# Side-chain swaps in a nanobody against an actinomycete single-stranded DNA-binding protein

The target was a single-stranded DNA-binding protein from Actinomycetes.

Target sequence: MPGLPEVTVAGTLTADPEIKYLDSGVCVANFTVAANERRFDKDAGQWVDASATFLRCQLWRQEAEHAVESLSKGDRVLVTGALKQRSWETEHGEKRTVMELAVTEIGASLKFATATIRKTHRDTPTSSSGPTRASTGLSTEPPF

Starting nanobody, numbered sequentially: EVQLVESGGGLVQAGGSLRLSCVASGITLSNYGMAWYRQPPGNERDWVATIRKSKGYYADSVKGRFTVSRDNAKNTLYLQMNSLEPEDTATYYCWDTYRNIWGQGTLVTVSS

Predicted structure:
């Protein structure tokens, strides 16, 4: 996404990621990441929460499925993507603007948790499924 | 060897019902996404339905008529098709989204 600022945000999921399927079968996950600002309070001698920033995130295709299977409300994540402004008019003519993150990479944060990694099968099928010269098997990629 | 094998296709009159099965061999079906696609004659494949865990997701053209389900004990994915229409005529394929494996297809023909 040339021209868009790329940002990385560490924060906490405010709800379970939601997945939707377009009529083509392409899927998208939507979720919001809360980033809490901390400030040292000299009077209390400790760090306190100052403010929260909420970033709406959109993640497409296979990674959307992985996110819904792996992540839940309250999980801490690192997300990287392009920051994009979205605008529309309401039926009353009011212009609305939000900032959204078009996610390119997401990971679980290990700052306060451990993780078990389960790899998915993304590669070309084994040689027996691919290489017959007289046969074009079904594509190893989804039709969408 | 890992295979998905569809069955249950055939000729049915409009308004009728069929249940398609997709039996996995060489793998165990999981709670990951499994999908049904269809290829109408002379056209590209269209998404029909996806199941994740126990929740089904459907293309608009089949909502309310088709139900996707699975039985992990039988290692089988199902597509219940009700109120069939001639436009549902296609070869139906199952797809293991986790392993990126397709079945060979089963033909469904809906006559008016």
């Amino acid at each position: 996404m040339p021209g868009l600022p790329e940002v990385t945000v560490a924060g906490t999921l405010t709800a379970d990621p939601e997945i939707k399927y377009l009529d083509s079968g392409v899927c998208v996950a939507n979720f919001t990441v809360a980033a809490n600002e901390r400030r040292f309070d000299k009077d209390a001698g400790q760090w306190v929460d100052a403010s929260a920033t909420f970033l709406r995130c959109q993640l497409w295709r296979q990674e959307a499925e992985h996110a819904v299977e792996s992540l839940s409300k309250g999980d801490r994540v690192l997300v990287t993507g392009a920051l994009k402004q979205r605008s529309w008019e309401t039926e009353h003519g009011e212009k609305r603007t939000v900032m959204e993150l078009a996610v390119t990479e997401i990971g679980a944060s290990l700052k306060f948790a451990t993780a078990t990694i389960r790899k998915t099968h993304r590669d070309t099928p084994t040689s027996s499924s691919g290489p017959t010269r007289a046969s074009t098997g079904l594509s190893t990629e989804p039709p969408f | 060897e890992v295979q998905l094998v569809e069955s249950g296709g055939g000729l049915v009159q409009a308004g009728g019902s069929l249940r398609l099965s997709c039996v996995a061999s060489g793998i165990t079906l999981s709670n990951y996404g499994m999908a049904w696609y269809r290829q109408p004659p002379g056209n590209e494949r269209d998404w029909v339905a996806t199941i994740r865990k126990s929740k089904g997701y459907y293309a608009d053209s089949v909502k309310g008529r088709f139900t996707v389900s699975r039985d992990n004990a039988k290692n089988t994915l199902y597509l219940q098709m009700n109120s069939l229409e001639p436009e549902d005529t296609a070869t139906y394929y199952c797809w293991d989204t986790y392993r990126n494996i397709w079945g060979q297809g089963t033909l469904v023909t809906v006559s008016s």

All structures and binding outcomes here were predicted from modelled interfaces, and none was measured.

## G56T+Y98L+R99A+N100Q

The first mutant, G56T+Y98L+R99A+N100Q, had no net effect on predicted binding. In a shifted pose, CDR3 residue 98 moved from target T120 to R118, and Q100 hydrogen-bonded to target Q62. Binder W47 and R52 each lost some packing, perhaps offsetting the gains. The starting sequence remained the working design.

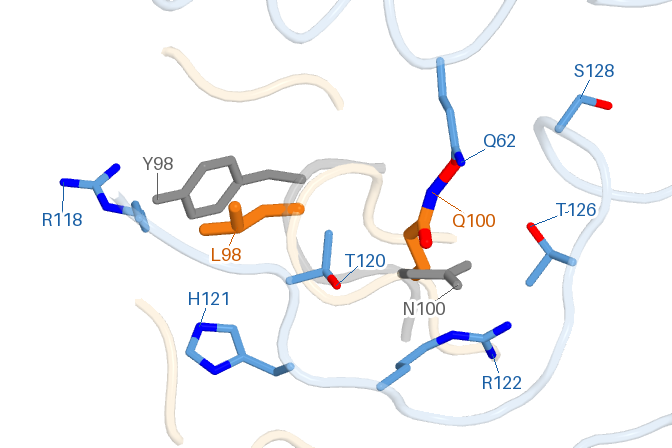
N100Q and Y98L near target Q62, R118 and T120, with the old binder laid onto the new pose (old side chains gray, new orange, target blue). Dashes in these pictures mark polar contacts in a single prediction; only those that persist from model to model count as bonds in the text.

## R52P+Y57E+Y98K

R52P+Y57E+Y98K was predicted to lower affinity and was set aside. It could not be placed reliably on the target. In CDR2, R52 had formed salt bridges with target E65 and E69, while Y57 had rested against target I19 and Y21. Proline cannot make such bridges, and glutamate plausibly suited that hydrophobic patch poorly.

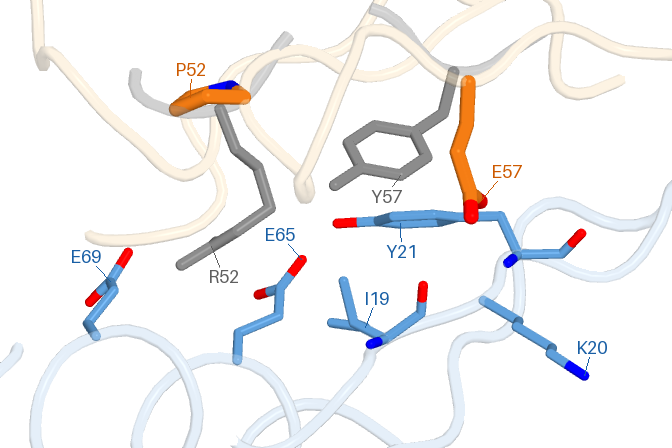
R52P and Y57E overlaid on the earlier pose, near target I19, Y21, E65 and E69.

## Y32F+Y57R+Y98M

Y32F+Y57R+Y98M was dropped for weaker modelled binding. The three tyrosines, one in each CDR, had contacted target E69, I19 with Y21, and T120, respectively. Charge at position 57 may have been unwelcome, but no dependable pose emerged to separate the swaps.

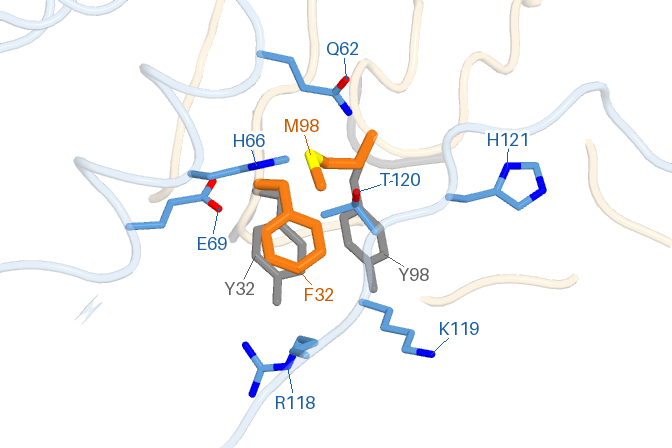
Y98M and Y32F overlaid on the earlier pose, near target E69, R118 and T120.

## Y98R

The single swap Y98R enhanced predicted binding and gave the new working design. The pose shifted, and the arginine lay against target R118 where tyrosine had touched T120. Since this brought like charges together, the contacts did not explain the gain.

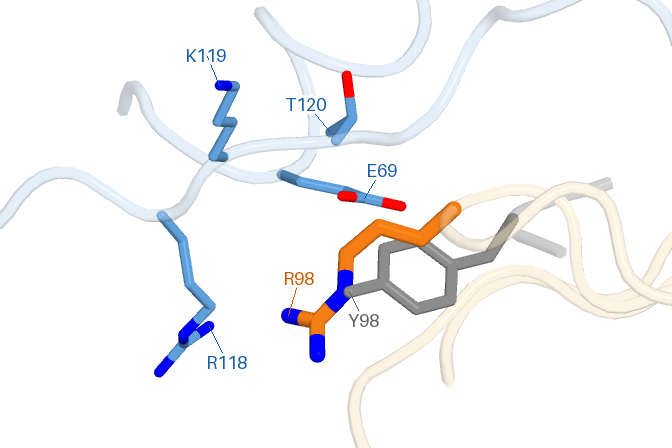
Y98R beside target E69, R118 and T120.

## G33L+Y57V+N100Y+I101L

G33L+Y57V+N100Y+I101L was classed as strongly affinity-lowering in the model, which found no convincing pose. Binder G33 had only grazed target E69, and N100 and I101 had made little or no contact. Losing the ring of Y57 from target I19 and Y21 was one possible cause. The swaps were discarded.

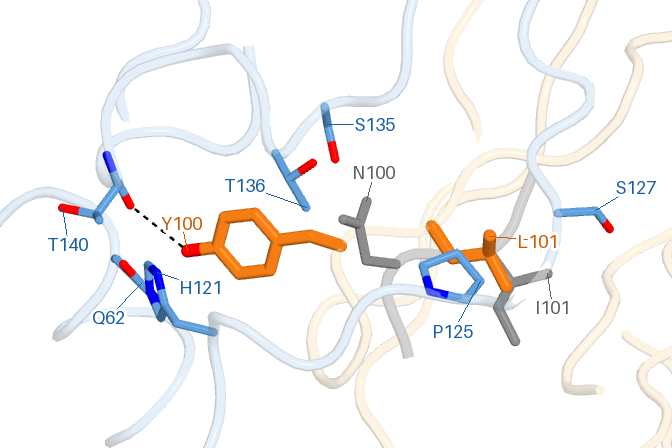
N100Y and I101L near target Q62, H121 and P125.

## Y32H+G33M+R52K+R98K

Y32H+G33M+R52K+R98K was rejected, with far weaker predicted binding and an uncertain placement. Binder R52 had bridged to target E65 and E69, hydrogen-bonded to Y21 and touched I19 and V68. Lysine preserved the charge at both 52 and 98, so charge alone was apparently insufficient, although the CDR1 swaps could equally have been responsible.

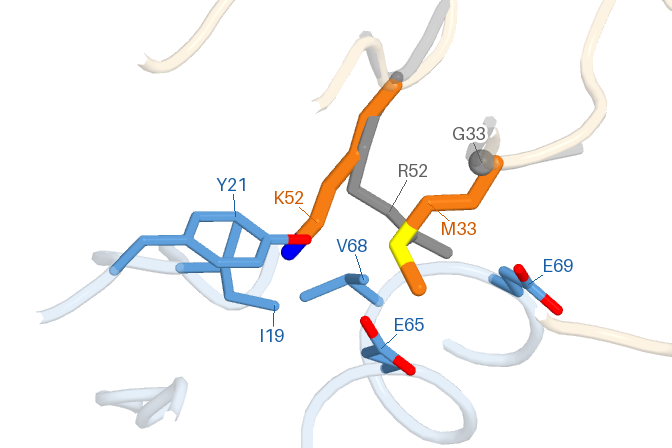
R52K and G33M overlaid on the earlier pose, near target Y21, E65 and E69.

## R52I+T97S+R99N+N100Q

With R52I+T97S+R99N+N100Q, predicted binding improved, and this mutant became the working design. I52 gave up the salt bridges but lay against target E65, V68 and E69, where a compact hydrocarbon could plausibly fit the valine and the glutamates' aliphatic stems.

As the pose shifted, binder K53 hydrogen-bonded to the backbone of target V68. In CDR3, S97 contributed little contact, N99 hydrogen-bonded to target H121, and Q100 met target D123. No swap could be credited individually.

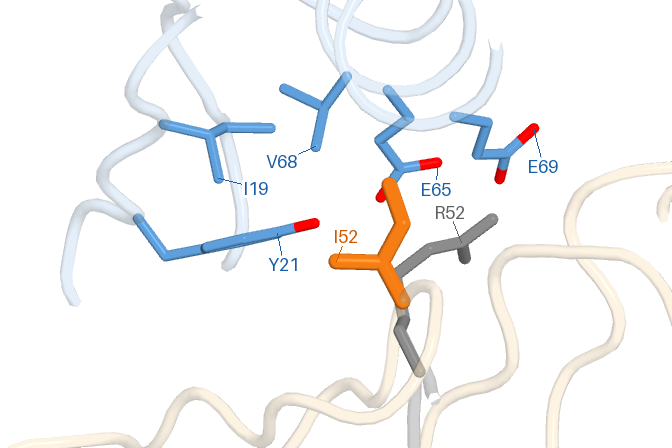
R52I beside target E65, V68 and E69.

## Y32F

Y32F was predicted to preserve affinity and was not adopted. The CDR1 ring stayed against target E69 and also reached R118, suggesting that the hydroxyl was dispensable in this pose.

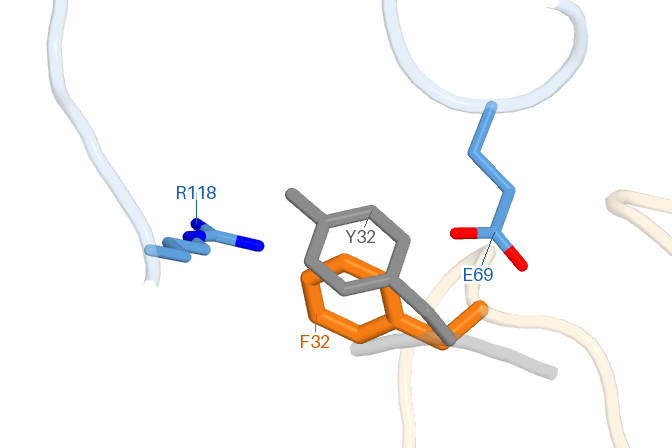
Y32F beside target E69 and R118.

## I52Q+Y57W+R98K+I101W

I52Q+Y57W+R98K+I101W was abandoned because modelled binding fell sharply, leaving no credible pose. It put a polar amide where I52 had met target V68 and a larger ring where Y57 had met target I19 and Y21. It also replaced R98, by then against target T120. Any of these might have spoiled the fit.

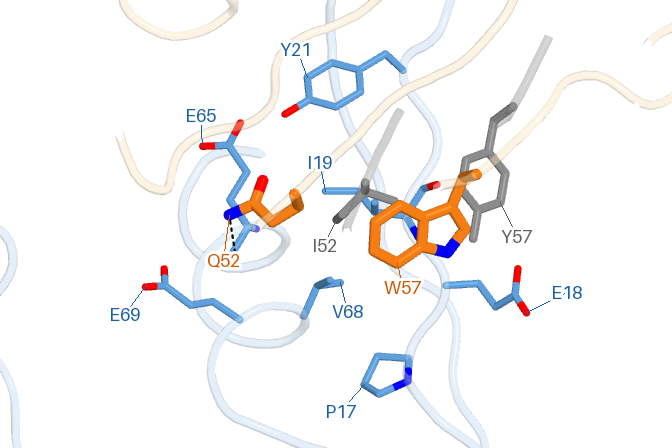
I52Q and Y57W near target I19, Y21, V68 and E69.

## Y32S+I52D+R98D+N99Y

The swaps Y32S+I52D+R98D+N99Y severely impaired predicted binding and were not retained. No pose was trustworthy, but aspartate at 52 would probably have been repelled by target E65 and E69. The mutant also lacked the ring of Y32, which had covered target E69, and the amide of N99, the partner of target H121.

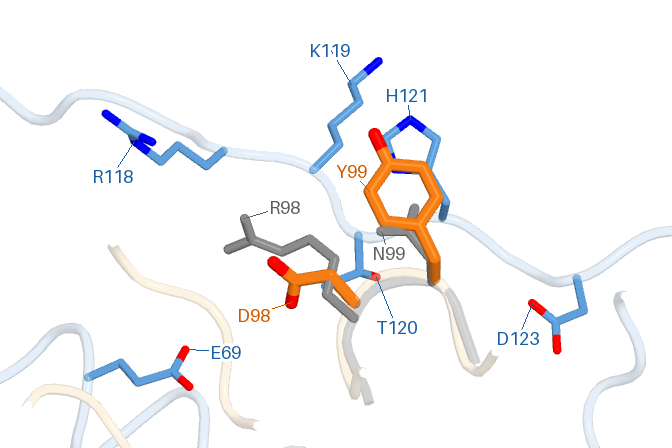
R98D and N99Y overlaid on the earlier pose, near target R118, T120 and H121.

## Y32F+M34I+Y57F

Y32F+M34I+Y57F came out as affinity-lowering in the prediction and was left behind. The binder shifted, spreading F32 across target E65, H66, E69 and T120 and moving F57 off target Y21. I34, like the methionine before it, made no lasting contact. Hydrogen bonds from binder G33 to target E69 and from binder K53 to target V68 disappeared, which may have outweighed the new packing.

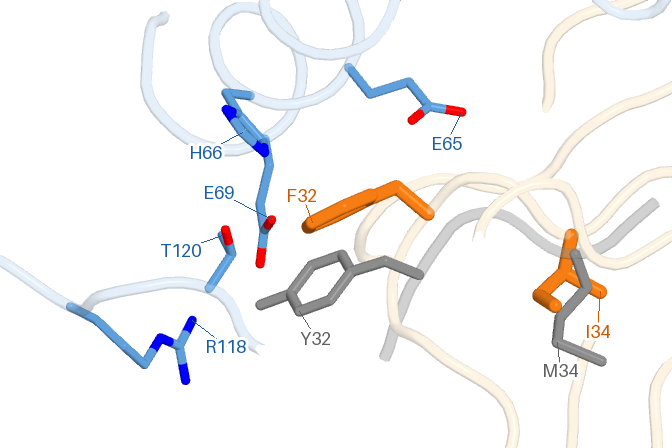
Y32F and M34I near target E65, H66, E69 and T120.

## N31L+N99D+Q100N

N31L+N99D+Q100N was also dropped, its expected binding being weaker. L31 in CDR1 only brushed target R118. D99 lost the hydrogen bond to target H121, while N100 gained one to target D123. Added negative charge near that aspartate may have hurt, though the pose also moved.

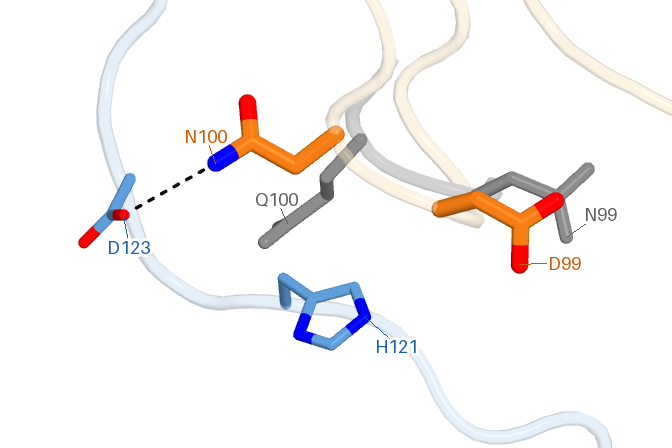
Q100N and N99D near target H121 and D123, with the old binder laid onto the new pose.

## G33I

Changing the binder by G33I left predicted binding about the same, and glycine was kept. Isoleucine exchanged a backbone hydrogen bond to target E69 for packing against E65 and E69. The adjusted pose drew binder Y32 off that helix, so gains and losses seemingly balanced.

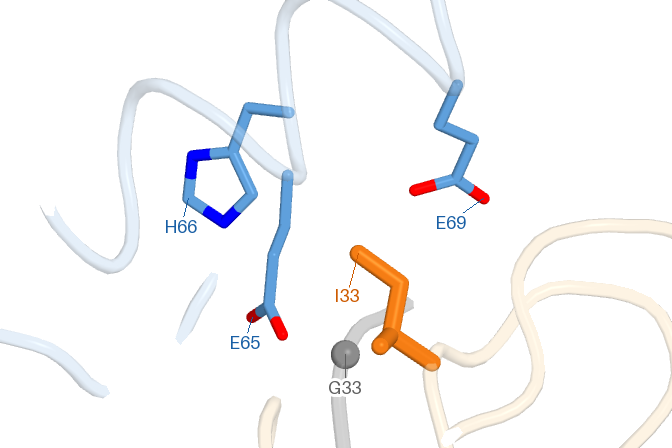
G33I beside target E65, H66 and E69.

## M34I+S54D+Y57F

M34I+S54D+Y57F was predicted to enhance affinity and became the working design. Neither I34 nor D54 contacted the target steadily, and F57 covered target I19 and Y21 as tyrosine had. The gain may have come through the shifted pose, in which binder Y32 hydrogen-bonded to target R118, S97 bonded to target Q62, and K53 settled against target V68.

M34I and Y57F had fared worse alongside Y32F, so their value appeared to depend on context, perhaps on D54 or the hydroxyl of Y32.

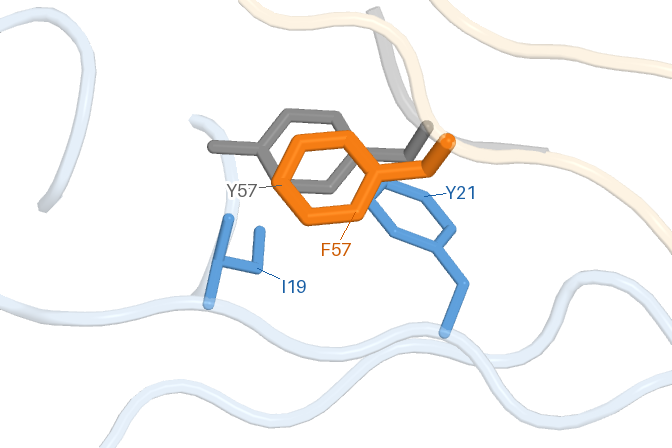
Y57F against target I19 and Y21.

## K53T

K53T was discarded, as the model predicted much weaker binding. The CDR2 lysine had lain against target V68, whereas threonine hydrogen-bonded to target E69 in a different pose. Lysine's long, positively charged side chain may have helped to seat the loop on this acidic helix.

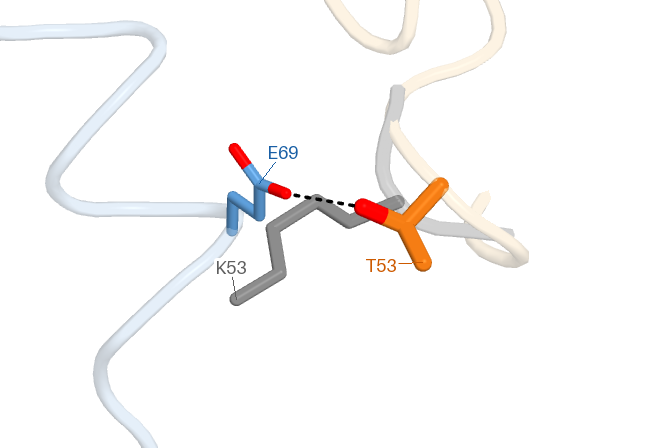
K53T near target E69, with the old binder laid onto the new pose.

## N31T+I52Y+F57R+W95M

N31T+I52Y+F57R+W95M caused a large loss of predicted binding, yielded no reliable pose and was rejected. Binder N31 had been marginal, but the other swaps altered established contacts: I52 on the target helix, F57 on target I19 and Y21, and W95 of CDR3 on target P131. Aromatic rings suit such nonpolar partners, so removing them may have contributed.

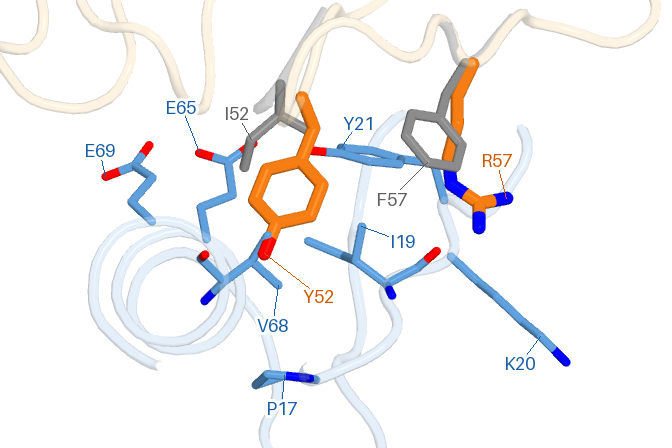
I52Y and F57R overlaid on the earlier pose, near target I19, Y21 and V68.

## I52Y

I52Y alone was strongly affinity-lowering in the model, and isoleucine was retained. Tyrosine reached target I19 and hydrogen-bonded to the backbone of E65 and E69. However, binder Y32, G33 and K53 lost their respective contacts with target R118, E69 and V68. The rigid ring probably displaced the neighbouring loops, which may also help explain the preceding mutant.

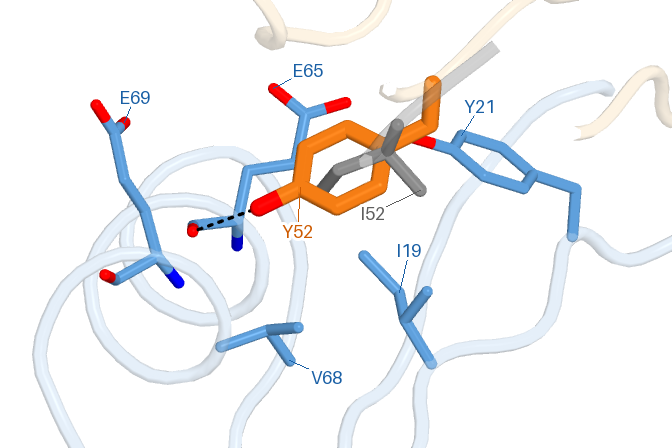
I52Y beside target I19, E65, V68 and E69.

## Y32K+G33R+T50I+F57Y

Y32K+G33R+T50I+F57Y was set aside for poorer predicted binding. R33 formed salt bridges with target E65 and E69, and I50 kept threonine's contact with target Y21. Yet K32 lost steady contact, Y57 left target Y21, and framework W47 slid off target D23, S24 and G25. The new salt bridges apparently did not repay the lost packing.

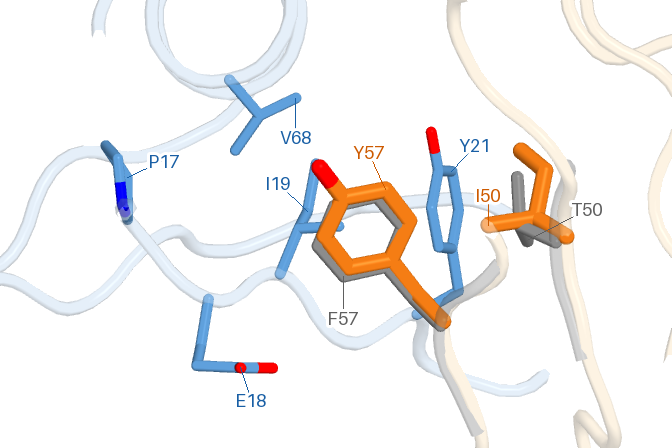
F57Y and T50I near target I19 and Y21, with the old binder laid onto the new pose.

## Final design and the target's preferences

The best design carried M34I+R52I+S54D+Y57F+T97S+Y98R+R99N+N100Q. It was predicted to bind far better than the starting nanobody, with moderate confidence in its interface.

Final sequence: EVQLVESGGGLVQAGGSLRLSCVASGITLSNYGIAWYRQPPGNERDWVATIIKDKGFYADSVKGRFTVSRDNAKNTLYLQMNSLEPEDTATYYCWDSRNQIWGQGTLVTVSS

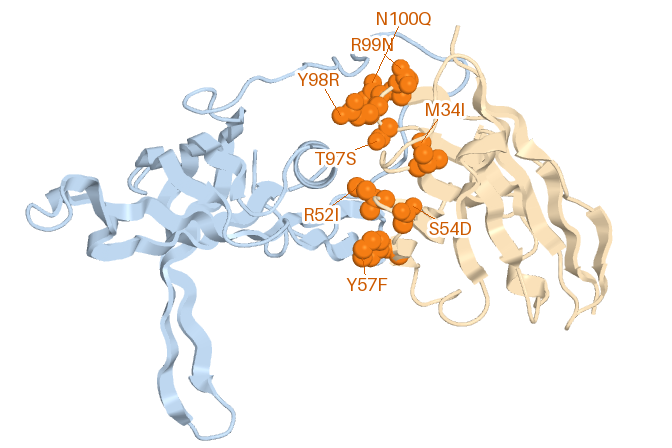
The final complex, with the target pale blue, the binder pale orange and side chains differing from the start as orange spheres.

Against the target helix bearing E65, V68 and E69, the predictions favored compact isoleucine at binder position 52, lysine at 53 and an aromatic ring at 32. Position 33 accepted glycine or isoleucine. Around target I19 and Y21, they favored phenylalanine or tyrosine at 57, supported by binder T50 and W47.

In CDR3 they favored arginine at 98, which ultimately formed a salt bridge with target E69 and a backbone hydrogen bond with H121. Small, polar S97 bonded to target Q62 and E65. Binder Y37, W95 and W102 met target P131, although none was tested singly.

The clearest swaps to avoid were I52Y and K53T. Charge at 57 and aspartate at 52 were also disfavored, but only in combination with other swaps. Overall, the predictions favored preserving the joint fit of the CDR loops and W47 over adding hydrogen bonds or salt bridges that displaced them.